# Designing a minibinder against a CopG ribbon-helix-helix protein

A methionine, oily and flexible, lies among the aliphatic side chains of this largely helical site. It belongs to our target, a ribbon-helix-helix CopG domain-containing protein from Gammaproteobacteria, which we approach with an 81-residue, three-helix minibinder.

Target sequence: MTERIRINLSVDKEMNDLLAELAELTGRPKTTIVKDFLDNMQPAMEMTRDGLKALKDNKSISPALQNMINLVEDGMKEMNEFNQEVK

Starting binder: MSIDEILKILKSQIKFVIDIIGGPGGSPEQVKKAEKKVDEYFDQVEKIKDKVEKNKDEQEKLLKLVIKNVKIMMERFIKSL

Predicted complex (target, then binder):
Amino acid sequence: MTERIRINLSVDKEMNDLLAELAELTGRPKTTIVKDFLDNMQPAMEMTRDGLKALKDNKSISPALQNMINLVEDGMKEMNEFNQEVK
Amino acid sequence: MSIDEILKILKSQIKFVIDIIGGPGGSPEQVKKAEKKVDEYFDQVEKIKDKVEKNKDEQEKLLKLVIKNVKIMMERFIKSL
Repeated sequence: MTERIRINLSVDKEMNDLLAELAELTGRPKTTIVKDFLDNMQPAMEMTRDGLKALKDNKSISPALQNMINLVEDGMKEMNEFNQEVK
Repeated sequence: MSIDEILKILKSQIKFVIDIIGGPGGSPEQVKKAEKKVDEYFDQVEKIKDKVEKNKDEQEKLLKLVIKNVKIMMERFIKSL
């Protein structure tokens, strides 16, 4: 049996209203909806942790942001090739 | 889970990584540029999704390509830090 640790969260009214609507539409508690979204984000959070650890050495992030732009442009080129192949 | 939900999660994941890592160390202008490029990528994906709406095989290939692209974007961004 896995032990569960509780955390306290405060959200604004707009977020709470959205969570309440999602809870009604899905039939699931608001806390379950939040947990599912956090679980889906776990890979990104782990990468962020690793990235933030690398930044502790005072490295400039400007080249990395340009690299992200370049990587997205590479993905756009590959997506355009896919588009040309589909009917 | 639908392709629309998967695409929104993937977009949120890469924007989250850009915001958290780029915000403290980068300029707001560079963060905005990177996020705008991501928006453009997913706008392109949406157009192709509409084009292949009636072909399940092409929808699966599209989704696999997006997952591959996003994984590479995030992994190599982190490694370039």

That methionine is the target's M68, and the binder's I14, I18 and F77 all rest against it. Nothing here is measured in a lab: the structures are predicted, and each effect is judged from the modelled interface. Every edit is made in the binder, on the running best, and the residues it touches are the target's.

## Variant 1

Problem: K68T, M73L and F77L all fall in helix 3. K68 forms a salt bridge with the target's E78, M73 lies against L71 and V72, and F77 covers A64, L65 and M68. Does this variant bind more tightly or more loosely than the starting design?

Solution: Far more loosely, the prediction says, and no reliable complex emerges. Losing a charge pair and a broad aromatic contact together may be too much, but we cannot separate the edits. The starting design stays.

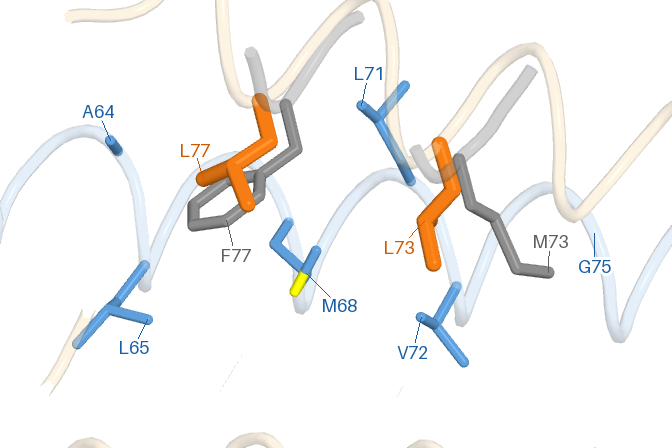
F77L and M73L near the target's A64, L65, M68, L71 and V72, with old side chains gray, new ones orange and target residues blue. In every panel, a dashed line is a polar contact in that particular model; a bond that most other predictions lack is treated as absent in the text.

## Variant 2

Problem: Consider K37G, E40D and M73Q. In helix 2, K37 lies along the target's I69 and V72 and pairs with E73, while E40 touches M76. M73 meets L71 and V72. Is affinity likely to rise or fall?

Solution: It is predicted to fall, so we keep the starting design. Q73 retains its packing, but G37 only grazes V72, and D40 hardly reaches M76. The missing salt bridge and glycine's poor helix-forming tendency are plausible causes.

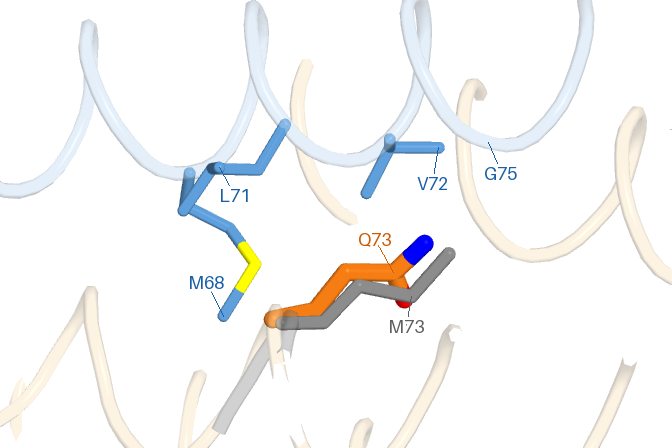
M73Q beside the target's M68, L71, V72 and G75.

## Variant 3

Problem: I18A shortens a helix 1 residue resting on the target's M68. In helix 2, K33E reverses a charge beside I69, and V38A trims a residue that brushes V72. Do we gain or lose affinity?

Solution: We lose a great deal of predicted affinity, with no dependable binding arrangement, and discard the variant. The alanines may leave hollows at the interface and within the binder, though no edit is tested alone.

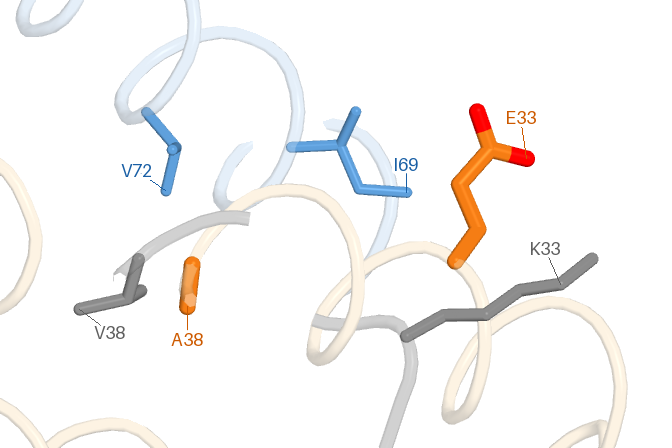
K33E and V38A with the target's I69 and V72.

## Variant 4

Problem: A34L enlarges a helix 2 alanine that touches the target's I69. Is binding tighter or looser?

Solution: Tighter, in the model, and this becomes the running best. L34 keeps I69 and also reaches M68. Elsewhere some contacts lapse, while the binder's S12, F16 and I21 pick up the target's M41, T48 and L52. Leucine probably fills hydrophobic space that alanine leaves open.

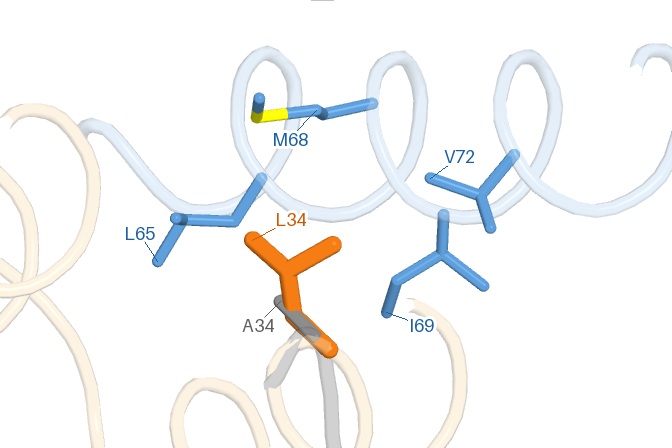
A34L among the target's L65, M68, I69 and V72.

## Variant 5

Problem: Take S12D, E40Y, M73L and I78V. S12, in helix 1, touches the target's M41, and E40 now only brushes M76. In helix 3, M73 meets L71 and V72, and I78 lies over M47, D50 and G51. Should we expect a gain or a loss?

Solution: A large predicted loss, so none is kept. Y40 settles on M76 and L73 adds M68, but D12 and V78 make only glancing contact, and helix 1 gives up contacts with the target's N40, T48 and M68. Placing a charge beside oily M41 may contribute.

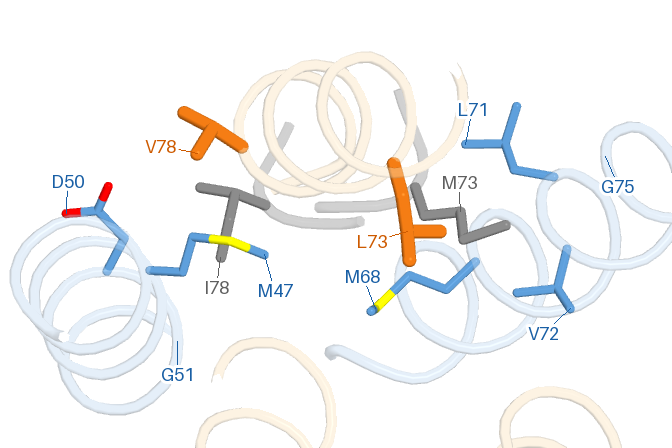
M73L and I78V with the target's M47, D50, G51, M68, L71 and V72.

## Variant 6

Problem: E40Q removes the charge from the helix 2 residue that skims the target's M76. Does affinity go up or down?

Solution: Computed affinity goes down, and E40 stays. Q40 skims M76 just as before, so local contacts do not explain it. Farther away, helix 1 loses the contacts with M41, T48 and L52 that arrived with A34L.

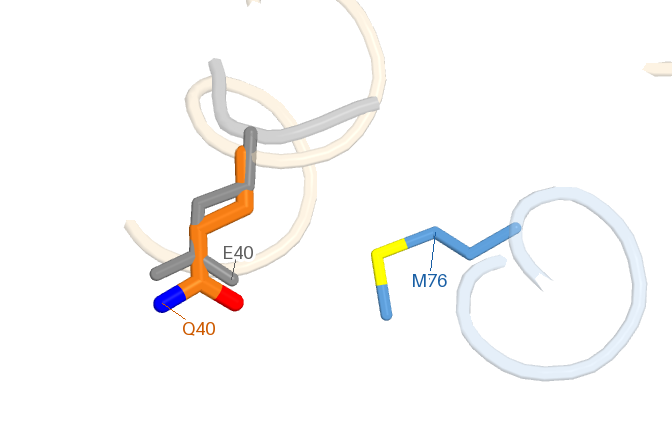
E40Q next to the target's M76.

## Variant 7

Problem: I20R puts a long, charged side chain in helix 1, where isoleucine sits against the target's T48. Does it bind more tightly or more loosely than the running best?

Solution: More loosely, by prediction, and we retain I20. R20 still touches T48, but the binder's I21 loses the target's L52, and L81 shifts off L55. This largely nonpolar patch probably offers little to compensate for arginine's charge.

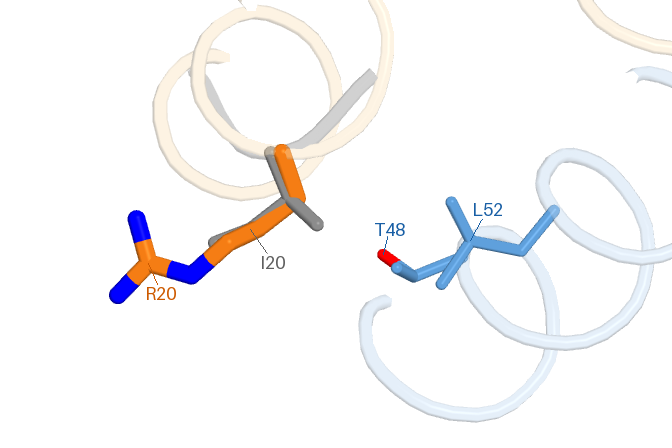
I20R with the target's T48 and L52.

## Variant 8

Problem: Now take P24V, Y41F and I72E. P24, in helix 1, has no consistent target contact. Y41, in helix 2, covers the target's G75, M76 and M79, and I72, in helix 3, grazes L71. Is a gain or a loss likely?

Solution: A gain is predicted, and all three edits enter the running best. V24 reaches L52 and L55, F41 holds the same contacts without a hydroxyl, and E72 remains peripheral. The added hydrophobic packing is an attractive explanation, but the credit belongs to the set.

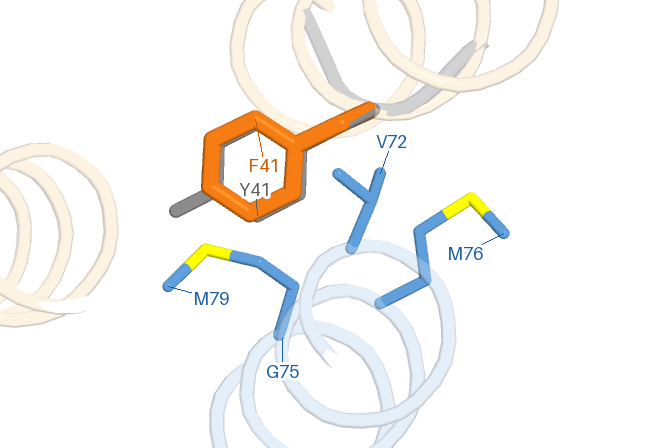
Y41F against the target's V72, G75, M76 and M79.

## Variant 9

Problem: The edits are Q30L, I78V and S80N. Q30, in helix 2, hydrogen-bonds to the target's S62 and touches L65. In helix 3, I78 covers M47, D50 and G51, and S80 meets A64. Does the variant gain or lose affinity?

Solution: Neither; predicted affinity is about the same, and the running best stands. L30 keeps the packing without the hydrogen bonds, V78 loses G51, and N80 makes only light contacts. The binder's V31 and E40 gain L65 and M76, perhaps offsetting those losses.

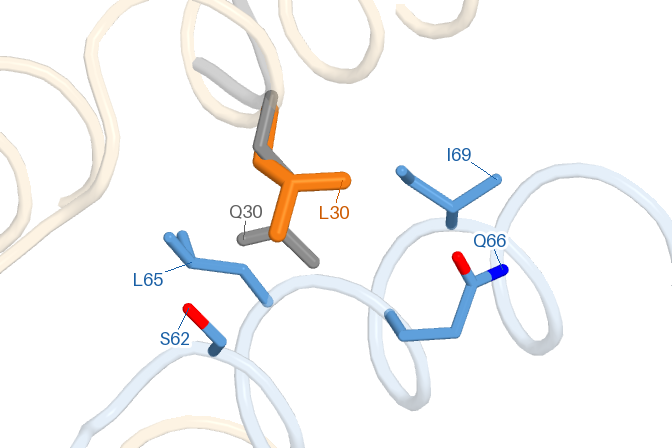
Q30L near the target's S62, L65, Q66 and I69.

## Variant 10

Problem: Consider K37S, Q44L, V52W and I78W. In helix 2, K37 touches the target's V72 and pairs with E73, Q44 bonds to the backbone of M76 and touches M79, and V52 meets V86. I78 lies over M47, D50 and G51. Tighter or looser?

Solution: Much looser in the prediction, which finds no trustworthy placement, so we set it aside. Two polar anchors disappear as two bulky tryptophans arrive, and either change could be responsible.

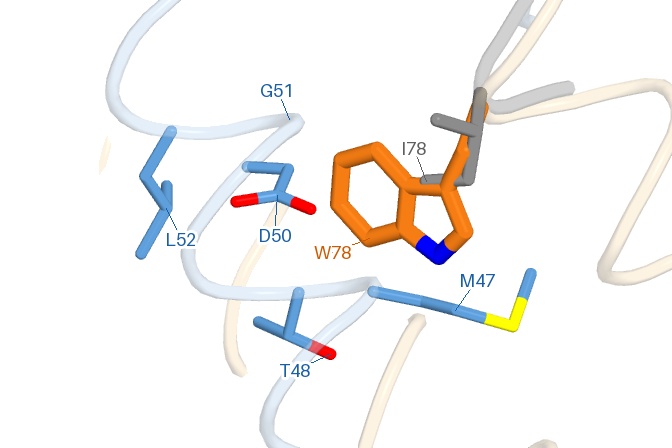
I78W with the target's M47, T48, D50, G51 and L52.

## Variant 11

Problem: V17L adds one carbon to a helix 1 residue seated on the target's A44. Is affinity likely to grow or shrink?

Solution: It is predicted to shrink sharply, and V17 stays. L17 leaves A44 and merely brushes T48 and M68, while the binder's I78 loses D50 and G51. The fit is probably so close that leucine pushes the surfaces out of register.

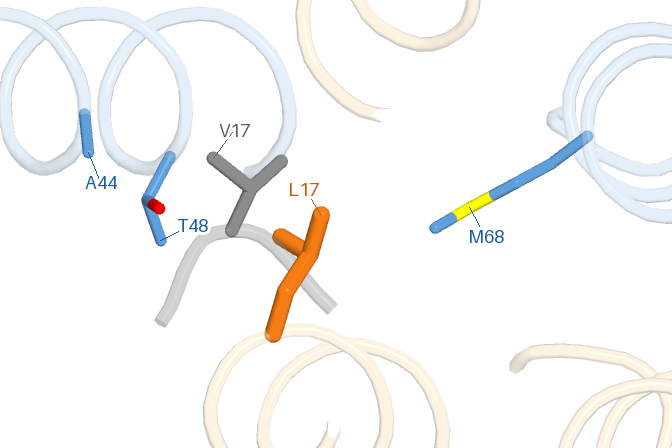
V17L among the target's A44, T48 and M68.

## Variant 12

Problem: N69K places a positive charge in helix 3, where asparagine hydrogen-bonds to the target's E78. Do we gain or lose?

Solution: Neither; computed affinity holds, and the edit is not adopted. K69 forms a salt bridge with E78, but the binder's K68 loses its own. One lysine appears simply to replace the other.

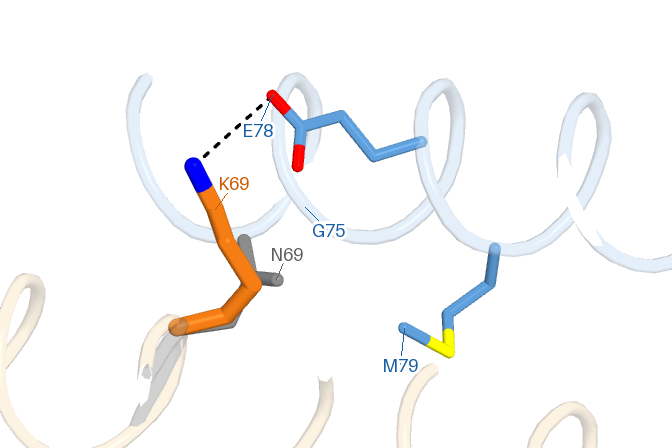
N69K beside the target's G75, E78 and M79.

## Variant 13

Problem: Take G26Y, F41H and M73T. G26, in a loop, skims the target's I61 and L65. F41 covers G75, M76 and M79, and M73 meets L71 and V72. Is binding tighter or looser than for the running best?

Solution: Far looser, as modelled, and nothing carries forward. Y26 finds L55, but H41 keeps only M76, and T73 trades its partners for M68. Helix 1 also sheds contacts. Smaller, more polar side chains at 41 and 73 may cover the oily surface poorly.

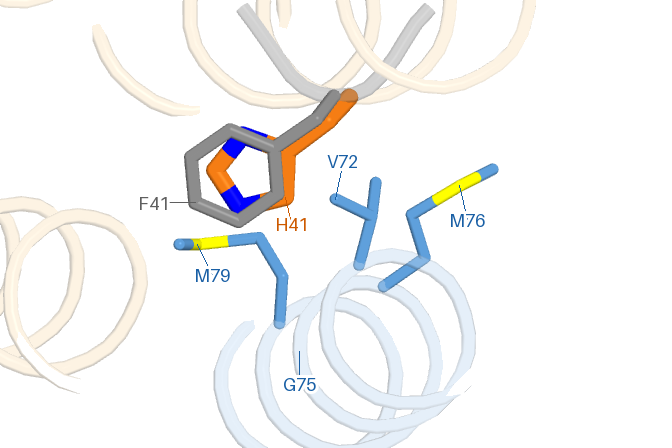
F41H with the target's V72, G75, M76 and M79.

## Variant 14

Problem: I18F and F41W enlarge residues lying on the target's M68 and on G75, M76 and M79, respectively. L81V shortens the final residue, which touches G51, L55 and I61 and bonds through its backbone to K59. Should affinity rise or fall?

Solution: It is expected to fall steeply, leaving the running best unchanged. F18 adds M47 and L65, but W41 loses G75, and V81 touches only D50. The larger rings may displace the binder while its shortened end loses its hold.

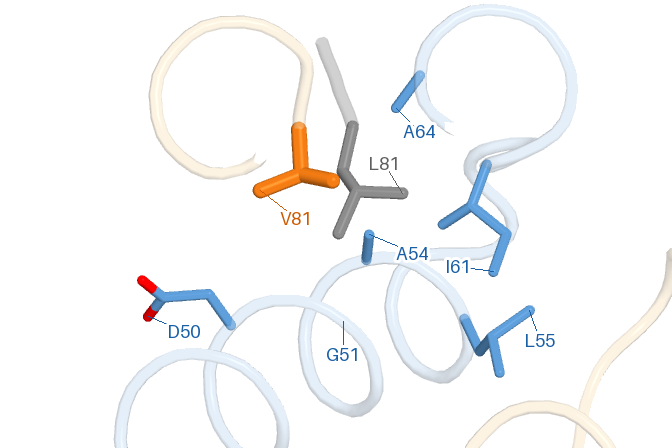
L81V near the target's D50, G51, L55 and I61.

## Variant 15

Problem: F16M replaces a helix 1 ring that spans the target's M41, A44, M45 and T48. Does the variant gain or lose affinity?

Solution: It loses heavily in the prediction, so F16 remains. M16 touches only M41. Methionine is hydrophobic too, but its slender chain apparently cannot cover what a flat ring does.

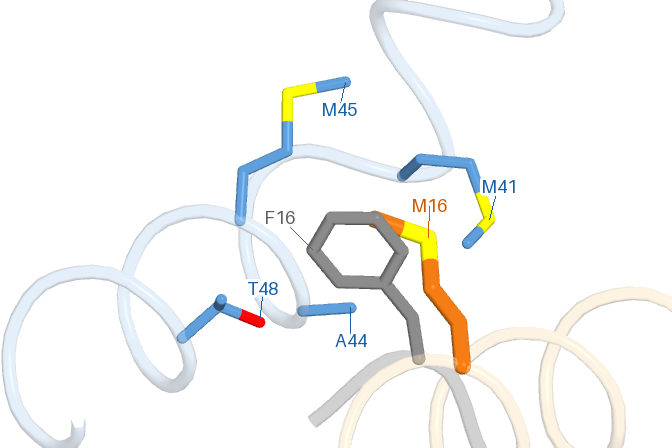
F16M against the target's M41, A44, M45 and T48.

## Variant 16

Problem: The edits are I20V, L34H, N69E and E72Q. I20 rests on the target's T48, L34 on M68 and I69, N69 bonds to E78, and E72 grazes L71. More tightly bound, or more loosely?

Solution: More loosely, the model says, and we keep none. V20 holds T48, Q72 loses steady contact, and H34 adds a backbone hydrogen bond to L65. However, E69 now sits close to the like-charged E78. Repulsion there is a plausible cost, as is polar histidine in an oily patch.

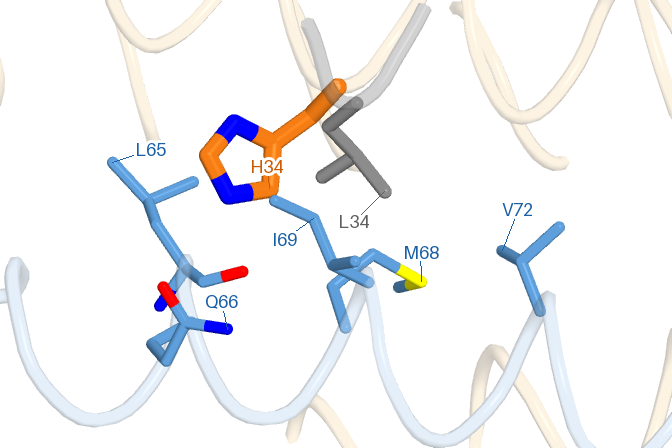
L34H among the target's L65, Q66, M68, I69 and V72.

## Variant 17

Problem: E75V swaps a helix 3 glutamate, lying against the target's M47, for a hydrophobic residue. Is a gain or a loss likely?

Solution: A loss is predicted, and E75 stays. V75 still touches M47, so that contact gives no explanation. Elsewhere the binder's F41 and Q44 lose contacts around the target's M76 and M79, hinting at a shift in how the helices sit.

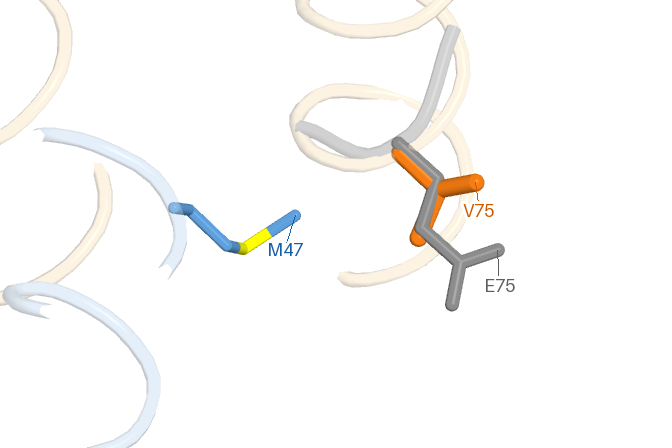
E75V beside the target's M47.

## Variant 18

Problem: Consider S12M, S27D, V31T and M73Q. S12 touches the target's M41, loop residue S27 has no steady partner, V31 in helix 2 brushes L65, and M73 meets L71 and V72. Do we gain or lose affinity?

Solution: We gain predicted affinity, and all four edits join the running best. M12, T31 and Q73 keep their predecessors' partners, while D27 reaches I61 and L65. The binder's I20 adds L52, K37 adds M76, and Q30 switches its hydrogen bonding from S62 to Q66. Broader coverage may explain the gain. M73Q also appears in the unsuccessful variant 2, so we cannot credit it individually.

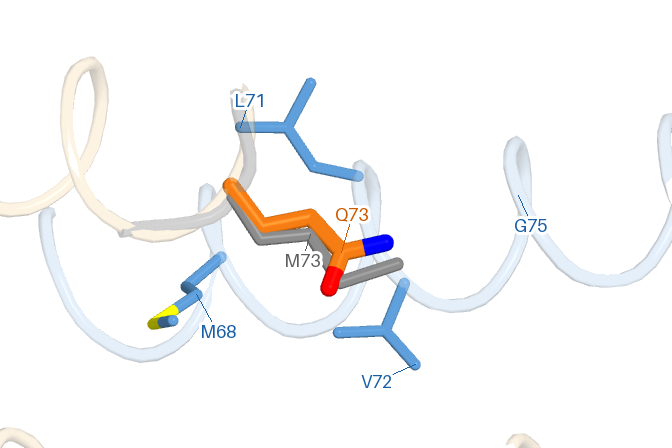
M73Q with the target's M68, L71, V72 and G75.

## What the target wants

Variant 18 is the overall best, with a confidently modelled interface and far stronger predicted binding than the start. It carries S12M, P24V, S27D, V31T, A34L, Y41F, I72E and M73Q.

Final binder: MSIDEILKILKMQIKFVIDIIGGVGGDPEQTKKLEKKVDEFFDQVEKIKDKVEKNKDEQEKLLKLVIKNVKEQMERFIKSL

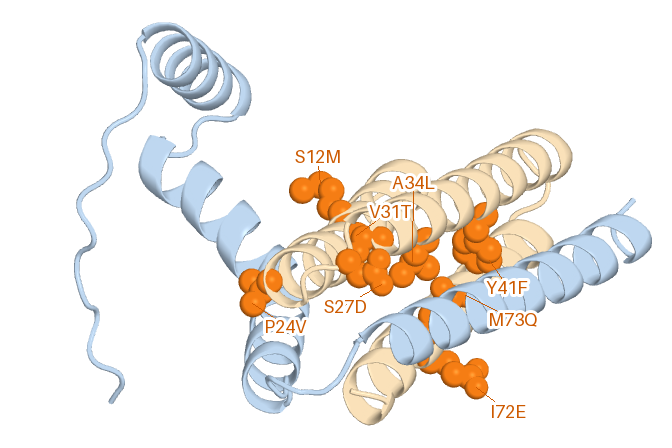
The final complex, with the target pale blue, the binder pale orange and side chains that differ from the start as orange spheres.

The predictions favor closely fitted hydrophobic side chains along this methionine-rich surface. Single edits give the clearest evidence: the binder's position 16 prefers phenylalanine's broad ring, 17 a compact valine against the target's A44, 20 isoleucine over arginine, and 34 a leucine reaching M68 and I69. Grouped edits suggest, less firmly, valine at 24, phenylalanine at 41, and keeping I18, F77 and L81.

Around that core, the models favor retaining the binder's K37 opposite the target's E73, and a lysine opposite E78, where a second adds no evident benefit. They also prefer glutamate at binder positions 40 and 75, for reasons the contacts leave unclear.

They discourage extra bulk where the fit is already close, trimming side chains that span several target residues, and probably an acid facing the target's E78. Greater hydrophobicity alone does not improve predicted binding; the side chain must also suit the space.